# Tuning a nanobody against the small subunit of acetolactate synthase

A histidine, able both to stack and to hydrogen bond, sits on a strand in a site built from helix, strands and loops. It belongs to our target, the acetolactate synthase small subunit of a Candidatus Saccharibacteria bacterium, and the binder is a 125-residue nanobody. All structures and binding outcomes here are computed predictions, not assay measurements.

Target sequence: MKREGDHTYTLTLHVWNRPGVLVRCAQVFNRRSHNIESLHVTASGDEDISIMTITAFGKPAKMHQIVMQLQKIIDVKSVAEHQEA

Starting nanobody: DVQLVESGGGLVQPGGSLRLSCAASGRISSDDLMGWFRQAPGKEREFVVAIMWGGAIIDAVSLEGRFTISRDNAKNTVYLQINSLRPEDTAVYYCASVDLGLHNSFDVNVEWDYWGQGTLVTVSS

Numbering runs sequentially along each chain, without an antibody scheme. Every change is made in the nanobody and judged against the reference, the best design so far. The first reference is the starting design, which has no reliable pose on the target.

## Step 1

Q: What do Asp31→Leu in CDR1 and Phe106→Val in CDR3 do?

A: They are predicted to diminish binding, so the reference stays. One removes a charge and the other an aromatic ring, but neither design docks reliably, leaving no contacts to compare.

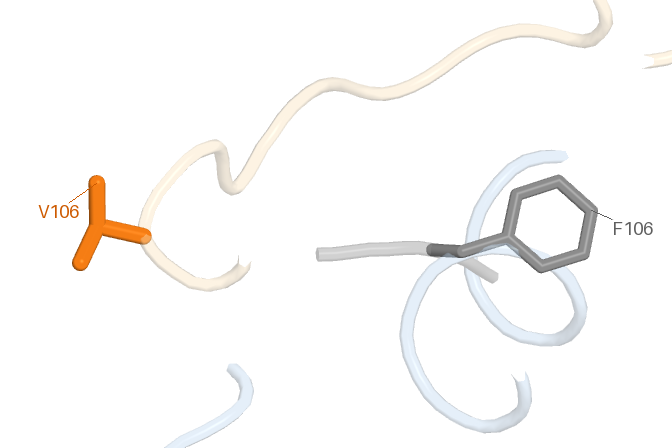
Phe106→Val, with the old binder laid onto the new pose, old side chain gray and new orange; target residues, blue in close-ups, are too distant to draw. Throughout, dashed lines are the polar contacts of just the one model drawn; only those that persist from model to model count as bonds in the text.

## Step 2

Q: How do Ala56→Arg and Ile58→His in CDR2 fare?

A: This more polar pair is predicted to diminish binding and is dropped. The pose remains uncertain, so contacts offer no explanation.

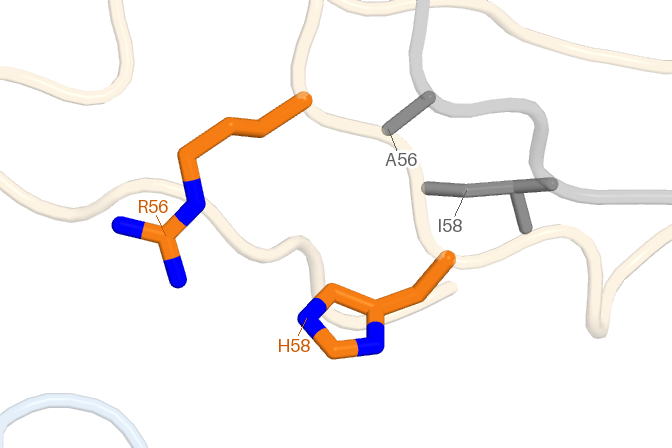
Ala56→Arg and Ile58→His, old binder laid onto the new pose, with no target residue in range.

## Step 3

Q: What follows from Ser30→Arg in CDR1 with Gly55→Tyr and Asp59→Asn in CDR2?

A: Predicted binding diminishes, and the reference stands. Adding bulk and shifting the charge toward positive yields no dependable interface.

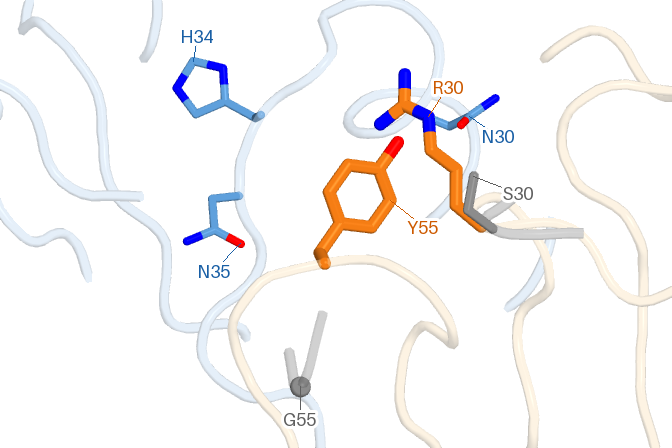
Gly55→Tyr and Ser30→Arg, old binder laid onto the new pose, near target Asn30, His34 and Asn35.

## Step 4

Q: What about Trp53→His, Ala56→Tyr and Ile57→Glu, all in CDR2?

A: The trio is predicted to diminish binding and is discarded. It trades hydrophobic side chains for more polar ones, but without a trustworthy pose the cause is unclear.

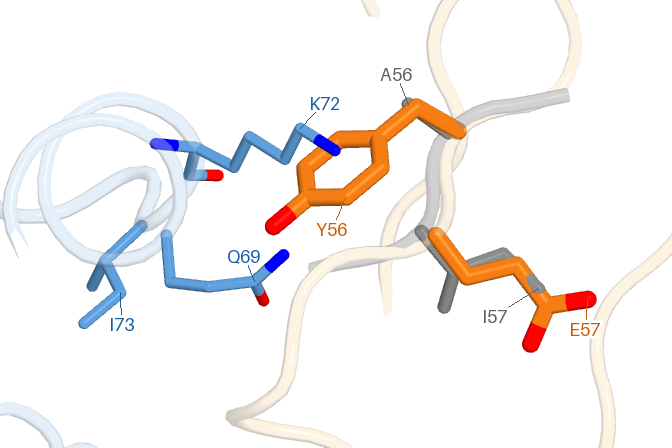
Ala56→Tyr and Ile57→Glu, old binder laid onto the new pose, near target Gln69, Lys72 and Ile73.

## Step 5

Q: What happens when Gly55→Tyr is paired with Ile57→Leu?

A: Binding is predicted to diminish, leaving the starting design as the reference. These CDR2 changes add a ring and move a side-chain branch, and the nanobody still finds no settled position.

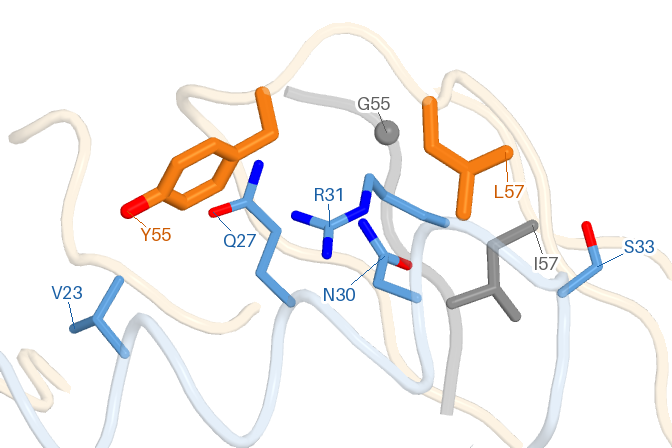
Ile57→Leu and Gly55→Tyr, old binder laid onto the new pose, near target Gln27, Asn30 and Arg31.

## Step 6

Q: What do Asp59→Gly in CDR2 and Asp107→Asn in CDR3 do?

A: They are predicted to boost binding, and this design becomes the reference. A credible pose appears: Gly59 forms a backbone-to-backbone hydrogen bond with target Ile36, and Asn107 rests against target His40. Shedding negative charge may ease the approach to a strand carrying the target's Glu37, though the two changes cannot be credited separately.

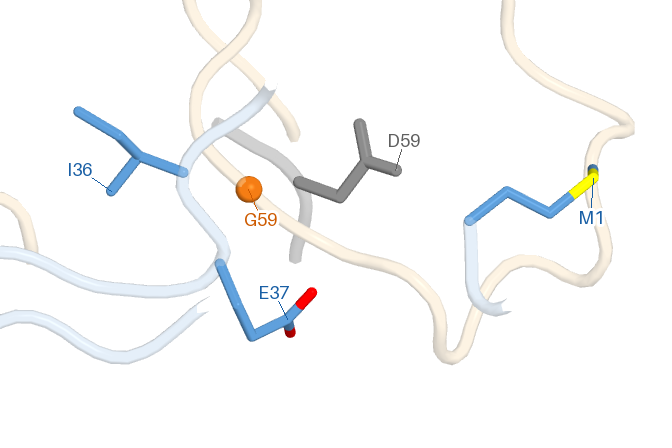
Asp59→Gly beside target Met1, Ile36 and Glu37.

## Step 7

Q: How do Gly55→Asp and Ile57→Ala in CDR2 fare with Phe106→Tyr in CDR3?

A: They are predicted to diminish binding sharply and are rejected. The pose becomes unreliable. In the reference, Gly55 grazes target Asn30, Ile57 packs against target Asn35 and bonds through its backbone to Asn35 and Ile36, and Phe106 lies against target Leu22 while pairing backbones with Val41. Lost packing at 57, a new charge at 55 or a hydroxyl in greasy surroundings could each be responsible.

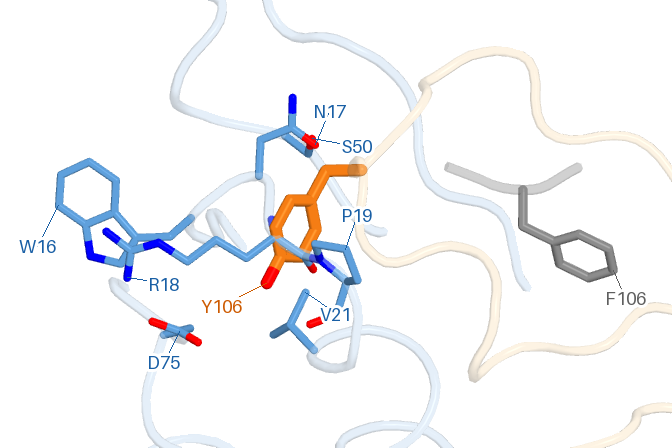
Phe106→Tyr, laid onto the earlier pose, near target Asn17, Arg18, Pro19 and Val21.

## Step 8

Q: What comes of Trp53→Arg and Gly55→Asn in CDR2?

A: The pair is predicted to boost binding and is carried forward. Trp53 had no lasting contact, whereas Arg53 brushes target Asn30. Position 55 goes from grazing Asn30 to a backbone hydrogen bond with it, and the nanobody's Gly54 gains a backbone bond to target Ser33. The loop seems to sit better on this polar end of the helix.

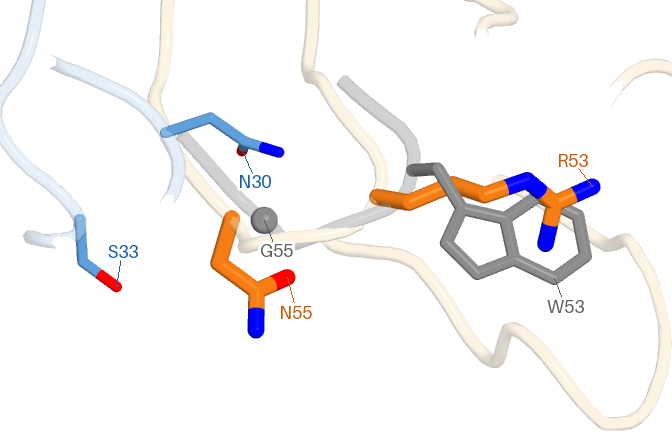
Gly55→Asn and Trp53→Arg beside target Asn30 and Ser33.

## Step 9

Q: What does Ser105→Gly in CDR3 do alone?

A: It is predicted to diminish binding, so serine stays. Ser105 lightly touches target Val41, and glycine lightly touches both Val41 and Leu22. These contacts explain little; glycine may simply loosen the loop.

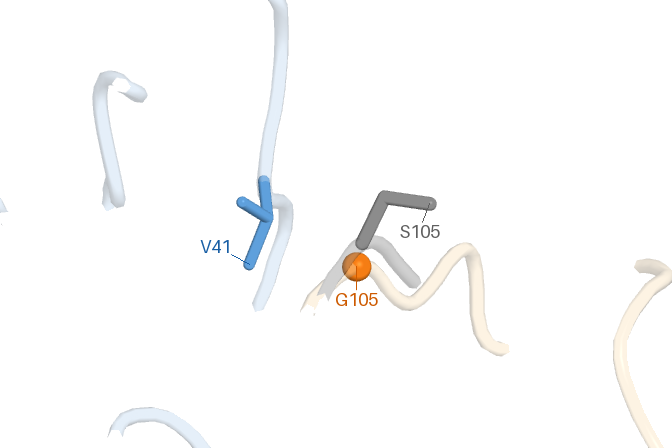
Ser105→Gly beside target Val41.

## Step 10

Q: How does Ile58→Met in CDR2 fare with Val108→Phe and Trp112→Tyr in CDR3?

A: Predicted binding gets a boost, and all three enter the reference. Met58 keeps isoleucine's packing on target Ile36. Val108 only skimmed target Leu39, while Phe108 presses against Ser38, plausibly covering the strand better. Position 112 has no persistent contact either way. Elsewhere, the nanobody's Asp31 gains a hydrogen bond to target Gln27 and its Ser105 packs against Val41, though its Leu100 leaves Leu22.

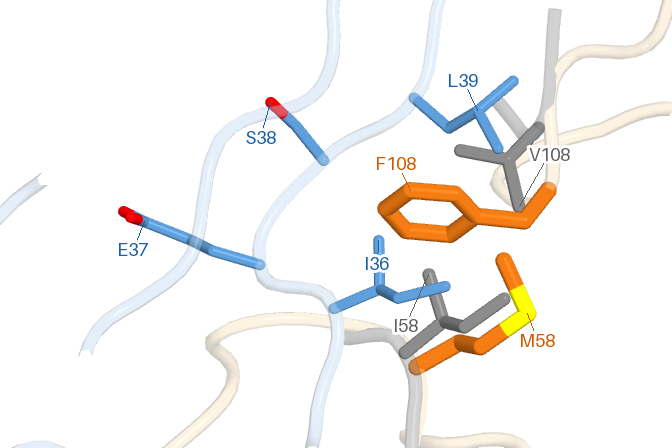
Val108→Phe and Ile58→Met along target Ile36, Glu37, Ser38 and Leu39.

## Step 11

Q: What is the effect of Asn55→Thr and Ile57→Asn in CDR2?

A: They are predicted to diminish binding greatly, and the reference holds. Thr55 keeps the backbone bond to target Asn30 and adds a bond to Ser33. Asn57 retains its backbone bonds but no longer packs against target Asn35. The nanobody also loses the bonds from Asp31 to Gln27 and Gly54 to Ser33, which new packing by its Met52 on Gln27 and Leu100 on Leu22 apparently cannot offset.

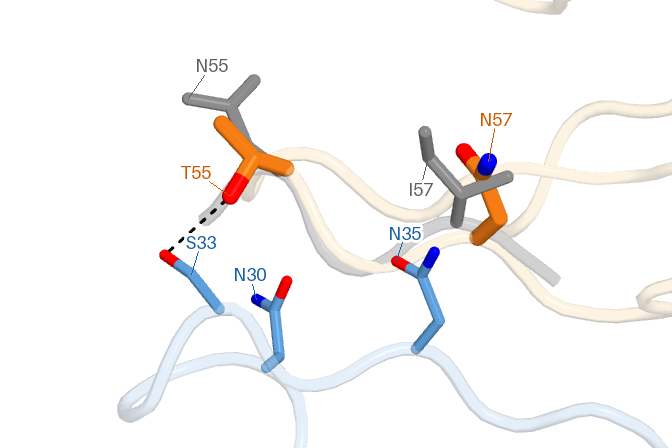
Ile57→Asn and Asn55→Thr beside target Asn30, Ser33 and Asn35.

## Step 12

Q: What about Ile57→Thr in CDR2 with Asn104→His in CDR3?

A: These changes are predicted to diminish binding and are set aside. Thr57 preserves isoleucine's contacts and adds a hydrogen bond to target Asn35. His104 keeps the bond to target Asn17 and the packing on Arg18, and now packs against Asn17 too. The nanobody's Ala56 gains contact with Ser33, but its Asn55 loses the bond to Asn30. The contacts give no clear cause, though new polar contacts must repay the cost of displacing water.

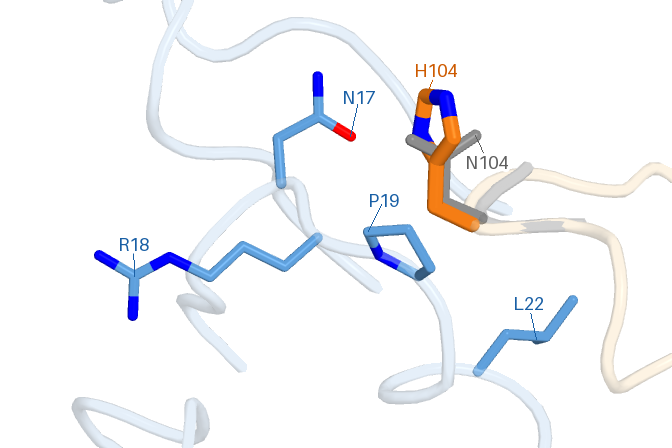
Asn104→His beside target Asn17, Arg18, Pro19 and Leu22.

## Step 13

Q: What follows from Met58→Gly in CDR2 with Phe106→Ile and Asn107→Asp in CDR3?

A: Binding is predicted to diminish steeply, so none is kept. No dependable pose survives. In the reference, Met58 covers target Ile36, Phe106 covers Leu22 and Asn107 just reaches His40. Shrinking two hydrophobic contacts at once is a plausible cause, although the added charge may contribute.

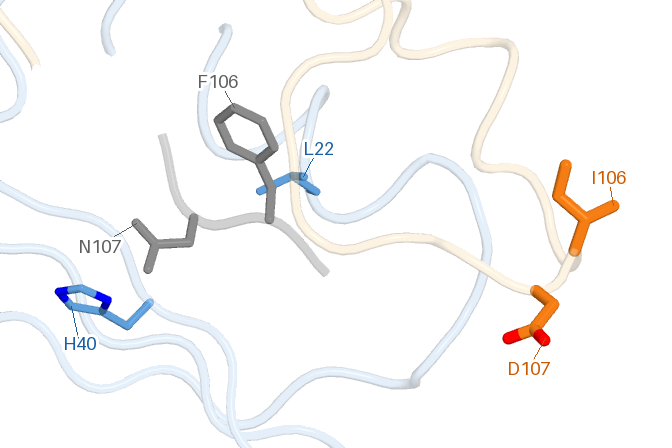
Phe106→Ile and Asn107→Asp, laid onto the earlier pose, near target Leu22 and His40.

## Step 14

Q: How do Asp31→Ser in CDR1 and Leu100→Glu in CDR3 fare?

A: They are predicted to diminish binding severely and are discarded. The docking again becomes uncertain. Both original residues pack against target Val23, and Asp31 also bonds to Gln27. Serine may be too short for that bond, and glutamate likely suits the greasy helix face poorly.

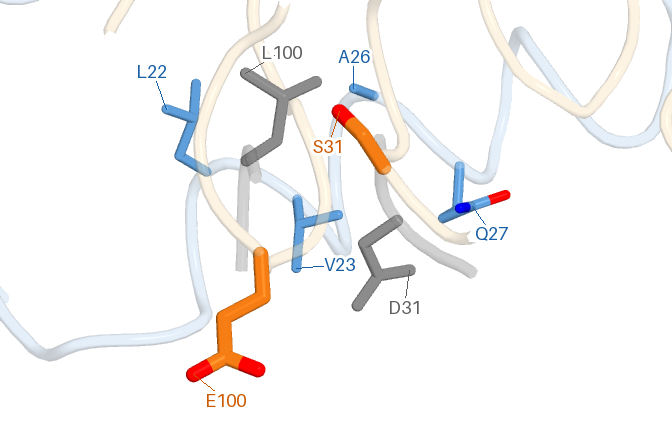
Leu100→Glu and Asp31→Ser, laid onto the earlier pose, near target Leu22, Val23, Ala26 and Gln27.

## Step 15

Q: What does Asn109→Asp in CDR3 do alone?

A: It is predicted to boost binding and joins the reference. Neither residue holds a steady target contact, and the nanobody even loses Asn55's bond to target Asn30 and Ser105's packing on Val41. The contacts do not explain the gain; an effect on loop shape or charge is possible.

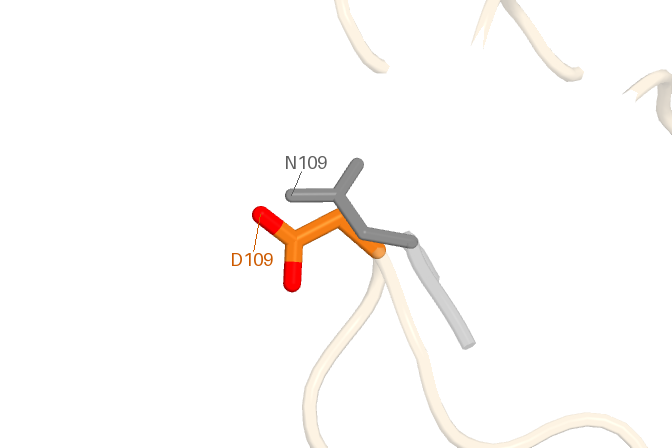
Asn109→Asp, with no target residue close enough to draw.

## Step 16

Q: What comes of Ala56→Leu and Met58→Ile in CDR2 with Asn107→Asp in CDR3?

A: Together they are predicted to diminish binding, and the reference is retained. Leu56 keeps alanine's packing and backbone bond with target Asn30 and also reaches Phe29, Asn35 and Ile36. Ile58 covers target Ile36 but loses methionine's reach to Leu39, while Asp107 bonds and packs with His40 just as asparagine does. The nanobody's Met52 also leaves target Ala26, so the bulkier leucine may be shifting the loop.

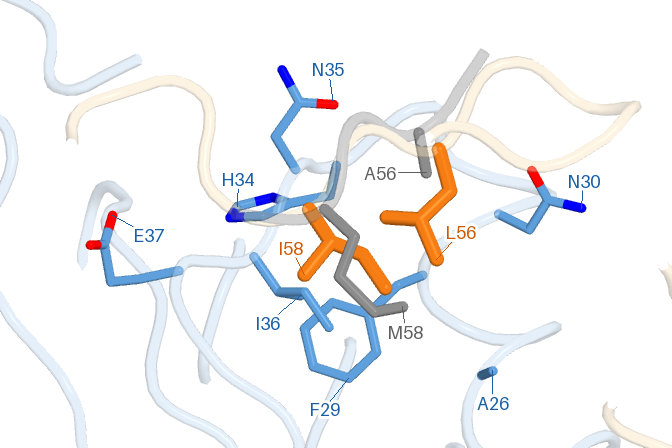
Ala56→Leu and Met58→Ile near target Phe29, Asn30, Asn35 and Ile36.

## What this target wants

The best design is that of step 15, with a confidently modelled interface and far better predicted binding than the start. It carries Arg53, Asn55, Met58, Gly59, Asn107, Phe108, Asp109 and Tyr112.

Final nanobody: DVQLVESGGGLVQPGGSLRLSCAASGRISSDDLMGWFRQAPGKEREFVVAIMRGNAIMGAVSLEGRFTISRDNAKNTVYLQINSLRPEDTAVYYCASVDLGLHNSFNFDVEYDYWGQGTLVTVSS

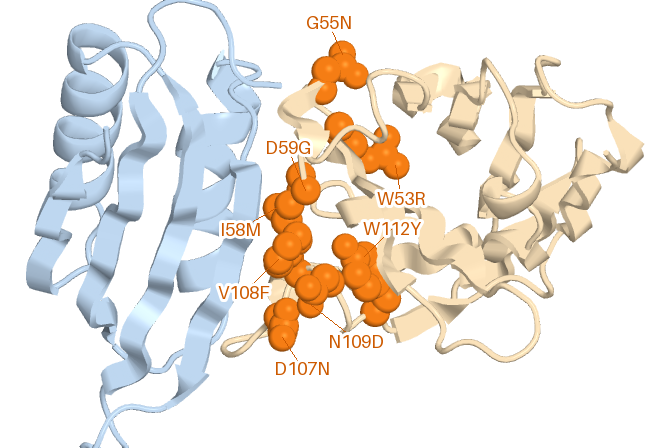
The final complex, target pale blue and nanobody pale orange, with side chains that differ from the start as orange spheres.

The predictions favor backbone pairing along the target's strand residues: nanobody Ile57 and Gly59 with Ile36, Gly59 also with Glu37, Phe108 with Leu39, and Phe106 with Val41. Hydrophobic side chains back this up, with branched Ile57 on target Asn35, long Met58 across Ile36 and Leu39, aromatic Phe106 on Leu22 and Leu39, and Phe108 over Ser38 to His40. On the target's helix, the nanobody's Leu100 covers Leu22 and Val23, and its Met52 covers Ala26 and Asn30.

The favored polar contacts join nanobody Asp31 to target Gln27, Asn104 to Asn17 and Asn107 to His40. The small Gly54 and Ala56 offer their backbones to target Asn30, with Gly54 also reaching Ser33. Asp109 helps in the model without a steady contact.

The predictions disfavor glycine at nanobody position 105. More tentatively, since these changes came in groups, they argue against replacing Ile57 or Phe106, shortening Met58, enlarging Ala56 or putting a charge at 100. Extra contacts alone are no guarantee of better predicted binding.